# Reviewing a minibinder against SprT

A phenylalanine on one of the target's helices stood out at this site, part of a hydrophobic patch bordered by charged side chains. The target was the protein SprT from Pseudomonadaceae, and the binder was an 87-residue miniprotein. All structures and outcomes described here were computed, not measured.

Target sequence: MPDQLNSRVETCYQQAEAFFKRTFKRPVVSFQLRGQKAGVAHLHENLLRFNPQLYKENAEDFLRQTVPHEVAHLIAHQLFGGSIQPHGEEWQLIMRGVYELPPNRCHTYAVKRRSVIRYIYRCPCPDSDFPFTAQRHGMVRKGRRYLCRRCREPLVFSGETRTE

Starting binder sequence: MKVYRFTAYFEYKGIEVRMVLELDENGRLLSPVSVETEDDEEMDKVIDKQALKFLVAAKQMDGPEKEIEDKDLGIKMVILRKEVKKR

That phenylalanine was the target's Phe19. In the starting model, the binder met it with loop residues and its first helix, which also lay across the target's Phe20, Phe80 and Leu93. Every replacement was made in the binder, and each variant was built on and compared with the incumbent, the best design up to that point.

## 1. Binder positions 49 and 55

Replacing lysine 49 with isoleucine and leucine 55 with isoleucine was predicted to be very harmful. No reliable pose emerged. In the binder's first helix, Lys49 had rested on the target's Phe80 and formed salt bridges with Glu89 and Glu90, while Leu55 had packed against Phe19, Gly97 and Val98. Isoleucine carries no charge and branches closer to the backbone than leucine, so either replacement could have been responsible.

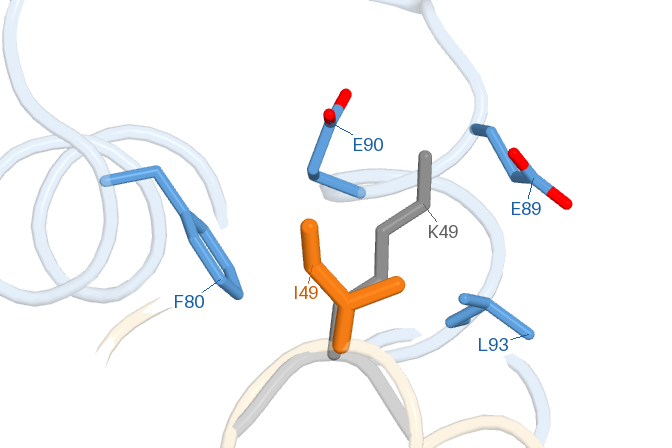
Lysine 49 to isoleucine, laid onto the earlier pose near target Phe80, Glu89 and Glu90, with the old side chain gray, the new one orange and target residues blue. The close-ups each come from a single predicted structure, whose polar contacts are dashed; the text goes by what most predictions agree on, which may be fewer bonds.

## 2. Binder position 55

Changing leucine 55 to asparagine was strongly disfavored by the calculation. The binder could no longer be placed with confidence. A short, polar amide was probably a poor substitute for leucine against the nonpolar surface of the target's Phe19, Gly97 and Val98.

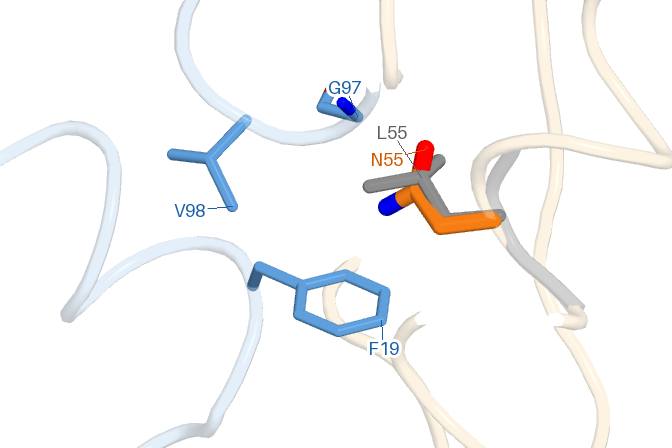
Leucine 55 to asparagine, laid onto the earlier pose beside target Phe19, Gly97 and Val98.

## 3. Binder positions 29 and 32

With leucine 29 changed to isoleucine and proline 32 to serine, the modelled interface improved. Both positions lay in a loop. Ile29 only grazed the target's Phe19 and Gly97, where leucine had packed on Phe19, and Ser32 kept proline's contact with the target's Lys21. The binder's Leu21, on its second strand, now reached Phe19. The loop may have settled differently, though neither replacement could be credited alone. Both were carried forward.

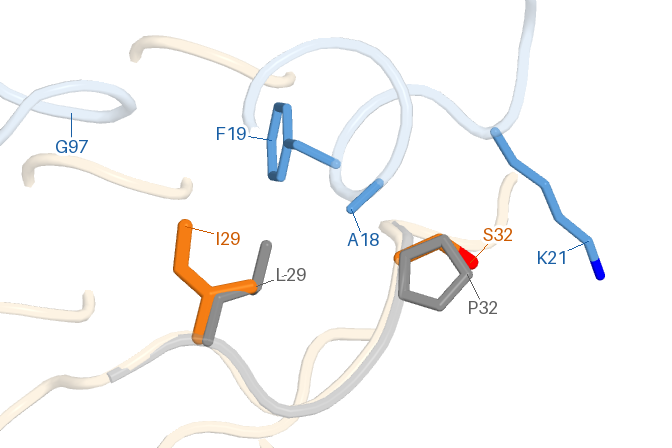
Proline 32 to serine and leucine 29 to isoleucine, with target Ala18, Phe19, Lys21 and Gly97.

## 4. Binder positions 32 and 51

Serine 32 to tryptophan, together with alanine 51 to methionine, was predicted to destabilize the complex severely. The model gave no dependable pose. Ser32 had lain against the target's Lys21, and Ala51, in the helix, against Phe19. Both new side chains were much larger, so crowding at either position was plausible.

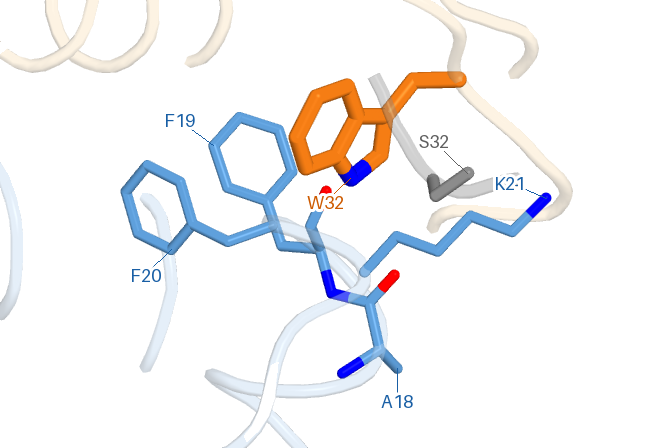
Serine 32 to tryptophan, laid onto the earlier pose near target Ala18, Phe19, Phe20 and Lys21.

## 5. Binder positions 48 and 52

When aspartate 48 became glutamate and leucine 52 became arginine, the modelled interface deteriorated sharply. The binder's placement became uncertain. Asp48 had paired with the target's Arg22 and touched Phe20 and Phe80. A helical turn away, Leu52 had nestled among the target's Phe19, Phe20, Phe80, Leu93 and Ile94. Burying a charge there seemed the likelier problem, although the longer acid at 48 was not tested separately.

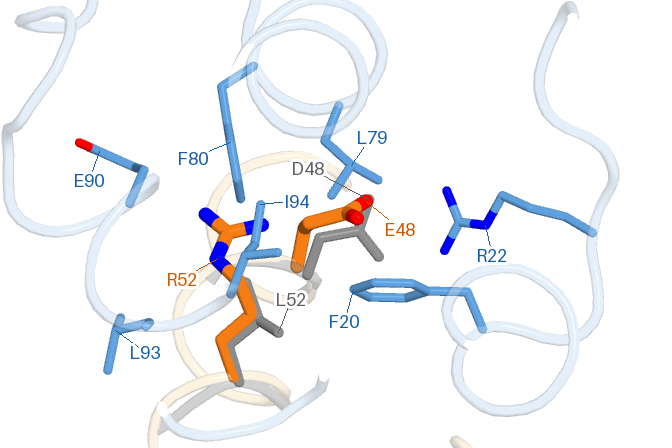
Leucine 52 to arginine and aspartate 48 to glutamate, laid onto the earlier pose with target Phe20, Arg22, Phe80, Leu93 and Ile94.

## 6. Binder position 31

The calculation disfavored serine 31 to leucine. This loop serine had just brushed the target's Ala18, and leucine found no lasting contact. The binder's Ser32 gained hydrogen bonds to the backbone of Ala18 and Phe19, and packed on Phe19. However, the binder's Leu21 left Phe19, Val33 lost its backbone hydrogen bond to Phe19, and Lys45 lost its bond to the target's Phe80 backbone. The new contacts apparently did not repay those losses.

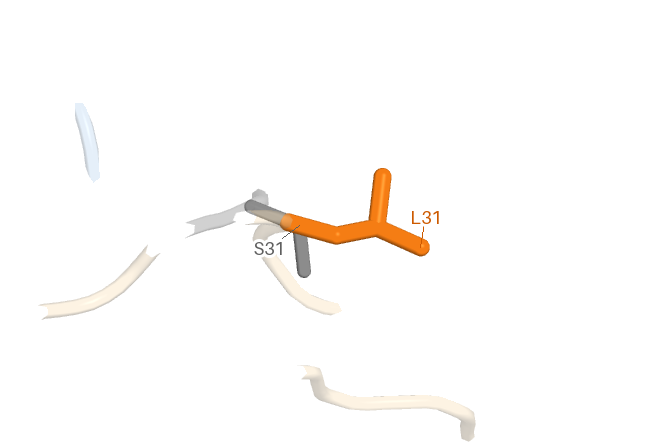
Serine 31 to leucine, with the old binder laid onto the new pose and no target residue close enough to draw.

## 7. Binder positions 33 and 56

Valine 33 to methionine with valine 56 to asparagine was predicted to be highly harmful. In the loop, Met33 preserved both the backbone hydrogen bond and the packing with the target's Phe19. In the helix, Asn56 kept valine's contact with the target's Arg96, added packing on Leu93, and hydrogen-bonded to the backbone of Leu93 and Gly97. The binder's Lys59 stopped packing on the target's Glu100, but the contacts hardly explained so large a setback.

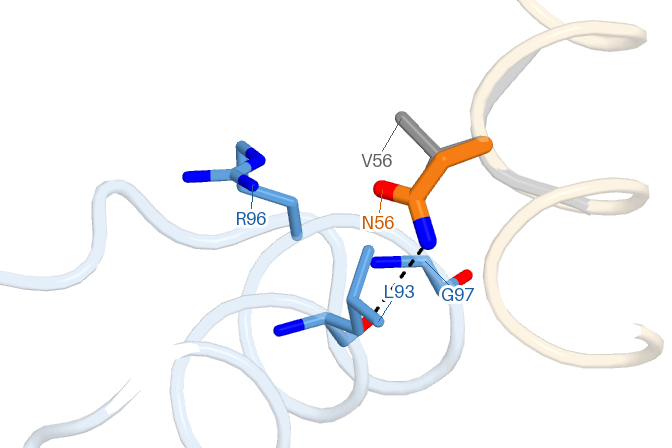
Valine 56 to asparagine, with target Leu93, Arg96 and Gly97.

## 8. Binder position 32

A replacement of serine 32 by aspartate was predicted to destabilize the complex greatly. Aspartate packed on the target's Lys21 as serine had, with no salt bridge despite the opposite charges. The contacts left the result unexplained, though stripping water from an unpaired carboxylate may have been costly.

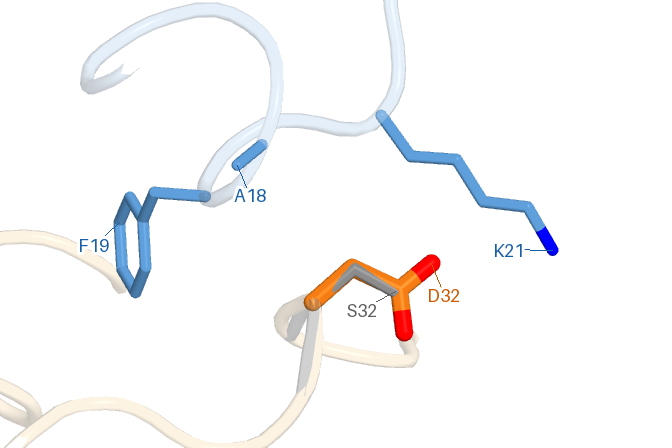
Serine 32 to aspartate, with the old binder laid onto the new pose near target Ala18, Phe19 and Lys21.

## 9. Binder position 59

The modelled interface deteriorated on changing lysine 59 to isoleucine. This helix lysine had packed on the target's Gly97 and Glu100 and formed a salt bridge with the latter. The binder adopted another pose, with Ile59 against the target's Phe80, suggesting that the charge pair had helped to position the helix.

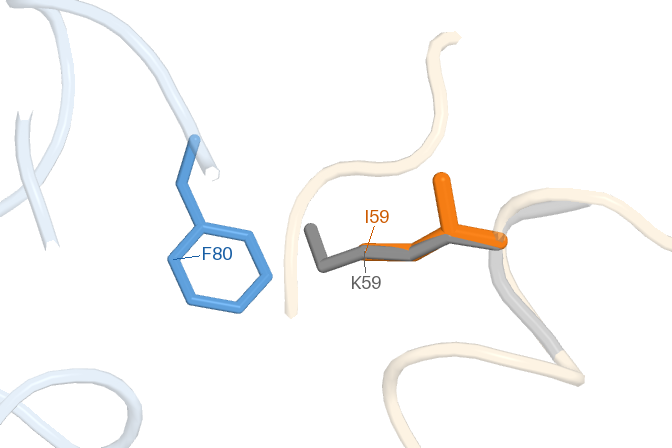
Lysine 59 to isoleucine, with the old binder laid onto the new pose beside target Phe80.

## 10. Binder positions 48 and 53

Aspartate 48 to tyrosine, combined with lysine 53 to alanine, was disfavored by the calculation. Asp48 had formed a salt bridge with the target's Arg22, and Lys53 had formed one with Glu89 while packing on Leu93. In an altered pose, Tyr48 lay against the target's Arg96 and Tyr109, and Ala53 had no steady partner. Losing either charge pair might have freed the helix to move.

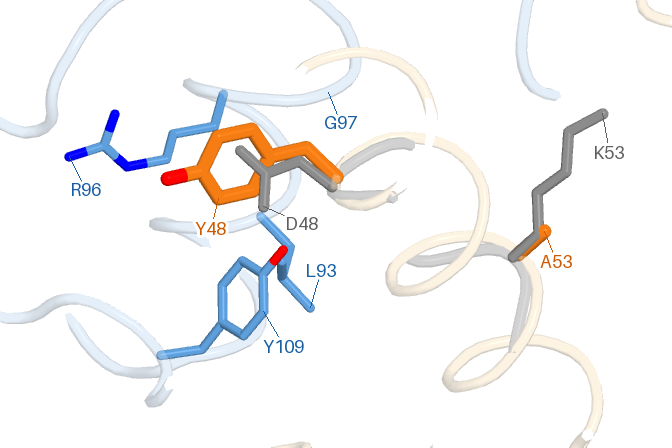
Aspartate 48 to tyrosine and lysine 53 to alanine, with the old binder laid onto the new pose near target Leu93, Arg96 and Tyr109.

## 11. Binder positions 21 and 29

Changing leucine 21 to methionine and isoleucine 29 to alanine was predicted to be harmful. Met21 only skimmed the target's Phe19, on which leucine had packed, and Ala29 gave up isoleucine's faint contact with Phe19 and Gly97. Together they probably left the aromatic ring less well covered.

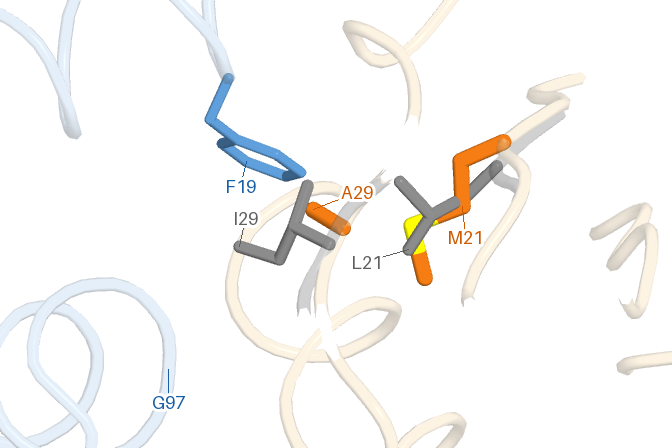
Leucine 21 to methionine and isoleucine 29 to alanine, with target Phe19 and Gly97.

## 12. Binder position 42

Changing glutamate 42 to serine was predicted to stabilize the complex. Neither side chain at this helix position made steady contact with the target, but the binder's Val56 gained packing on the target's Leu93. The effect was presumably indirect, perhaps through the binder's charge or the seating of its helix. Ser42 became part of the incumbent.

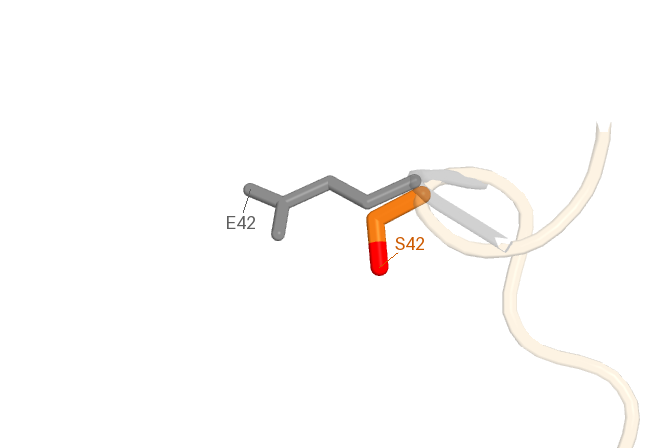
Glutamate 42 to serine, with no target residue close enough to draw.

## 13. Binder positions 16 and 40

Glutamate 16 to proline, together with aspartate 40 to asparagine, was favored by the calculation. Position 16, in the second strand, and position 40, in a loop, had no steady target contact before or after. The binder's Asp48 regained a contact with the target's Leu79 that the starting design had made. Both replacements removed negative charge, but the contacts revealed neither whether that mattered nor which replacement helped. Both were kept.

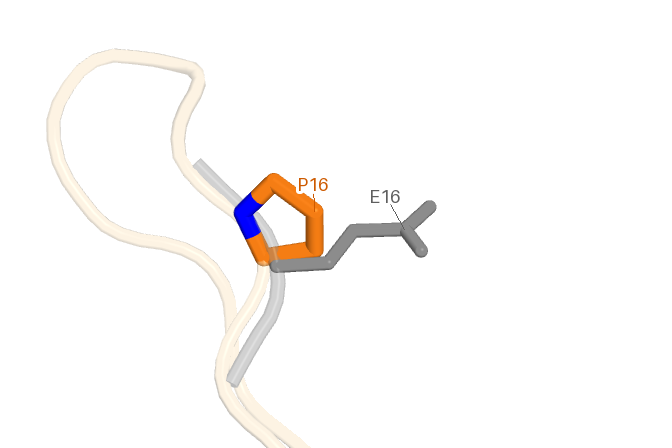
Glutamate 16 to proline, with no target residue near enough to show.

## 14. Binder position 21

With leucine 21 replaced by tyrosine, the modelled interface deteriorated badly. Leucine had packed on the target's Phe19, whereas tyrosine, in a different pose, packed on and hydrogen-bonded to Glu89. The larger, hydroxyl-bearing ring may not have fitted the space beside Phe19.

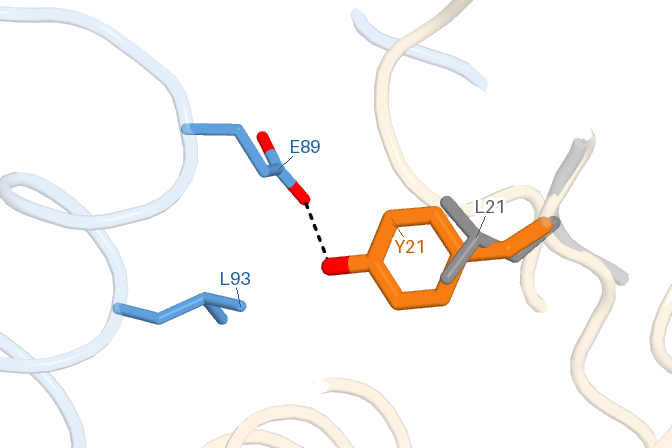
Leucine 21 to tyrosine, with the old binder laid onto the new pose near target Glu89 and Leu93.

## 15. Binder position 53

Lysine 53 to histidine was predicted to destabilize the complex. The salt bridge to the target's Glu89 and the packing on Leu93 vanished, and a changed pose put His53 against Phe19. Shorter and mostly neutral, histidine probably could not do lysine's job, consistent with the earlier variant containing alanine here.

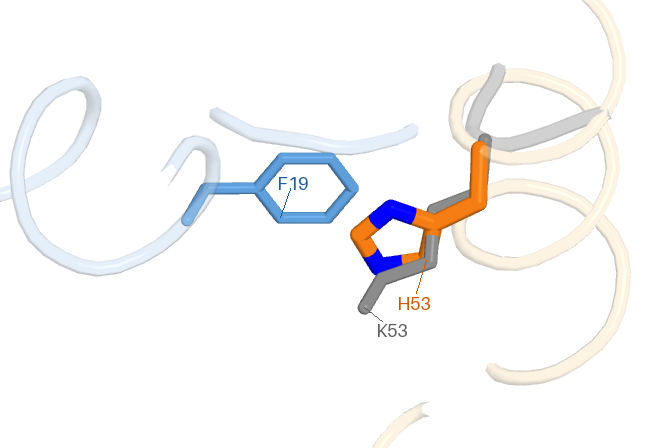
Lysine 53 to histidine, with the old binder laid onto the new pose beside target Phe19.

## 16. Binder position 45

The replacement of lysine 45 by tyrosine was predicted to be harmful. Tyrosine still packed on the target's Phe80 from the binder's helix, but lysine's hydrogen bond to that residue's backbone was gone. Aromatic contact apparently did not compensate for the polar anchor.

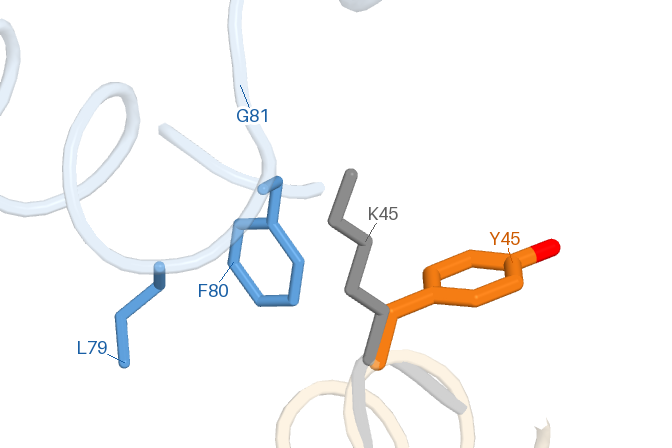
Lysine 45 to tyrosine, with target Leu79, Phe80 and Gly81.

## 17. Binder positions 32 and 48

The calculation heavily disfavored serine 32 to tyrosine paired with aspartate 48 to glutamine. The binder shifted, and Tyr32 left the target's Lys21 for a glancing contact with Glu89. Gln48 packed on and hydrogen-bonded to the target's Arg96, abandoning aspartate's salt bridge to Arg22 and its packing on Phe20, Leu79 and Phe80. Bulk at 32, lost charge at 48, or both could have been the cause.

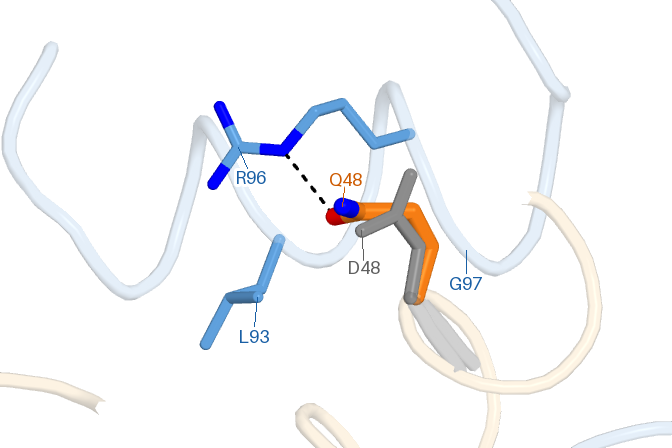
Aspartate 48 to glutamine, with the old binder laid onto the new pose near target Leu93, Arg96 and Gly97.

## 18. Binder position 59

Lysine 59 to serine made the modelled interface deteriorate. The contacts with the target's Gly97 and Glu100 disappeared, and in a new pose serine scarcely reached Phe80. Since a polar and a hydrophobic replacement had both been disfavored here, lysine's reach and charge were probably what counted.

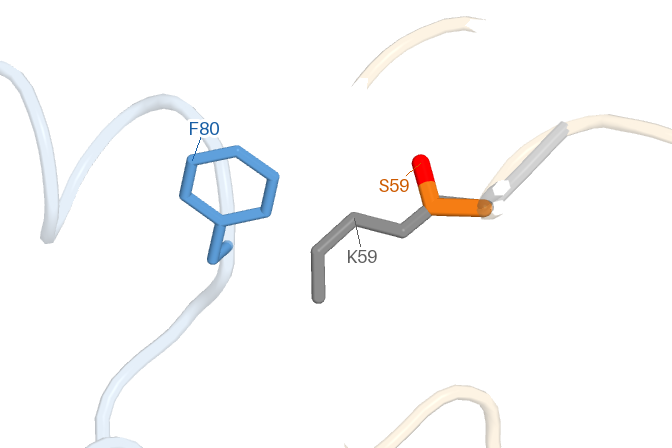
Lysine 59 to serine, with the old binder laid onto the new pose beside target Phe80.

## The resulting design

The best design was variant 13, which was predicted to be far better than the start and had a confidently modelled interface. It carried glutamate 16 to proline, leucine 29 to isoleucine, proline 32 to serine, aspartate 40 to asparagine and glutamate 42 to serine.

Final binder sequence: MKVYRFTAYFEYKGIPVRMVLELDENGRILSSVSVETEDNESMDKVIDKQALKFLVAAKQMDGPEKEIEDKDLGIKMVILRKEVKKR

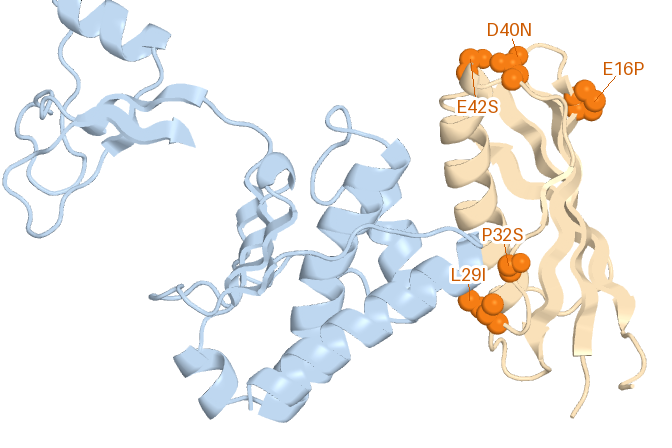
The whole final complex, with the target pale blue, the binder pale orange and the side chains that differ from the start as orange spheres.

## What this target wants from a binder

The predictions favored a close hydrophobic fit around the target's Phe19, supplied by the binder's Leu21, Val33, Ala51, Leu52 and Leu55, with a backbone hydrogen bond from Val33. Leu52 also reached the target's Phe20, Phe80, Leu93 and Ile94, while Val56 covered Leu93 and Arg96. Single replacements supported leucine at 21 and 55, and small, neutral serines at 31 and 32.

Around that core, the predictions favored complementary charges: binder Asp48 against target Arg22, Lys49 against Glu89 and Glu90, Lys53 against Glu89, and Lys59 against Glu100, with Lys45 bonding to the Phe80 backbone. The evidence was most direct for lysines 45, 53 and 59, since positions 48 and 49 changed only alongside others.

The calculations argued against polar or charged side chains in the hydrophobic patch, added bulk beside Phe19, an acid at binder position 32, and giving up salt bridges. They favored variants that left the helix's contact residues intact while adjusting the loop or removing acids outside the interface. The binder's Asp72 remained close to the like-charged target Glu89, and replacing it was never tested.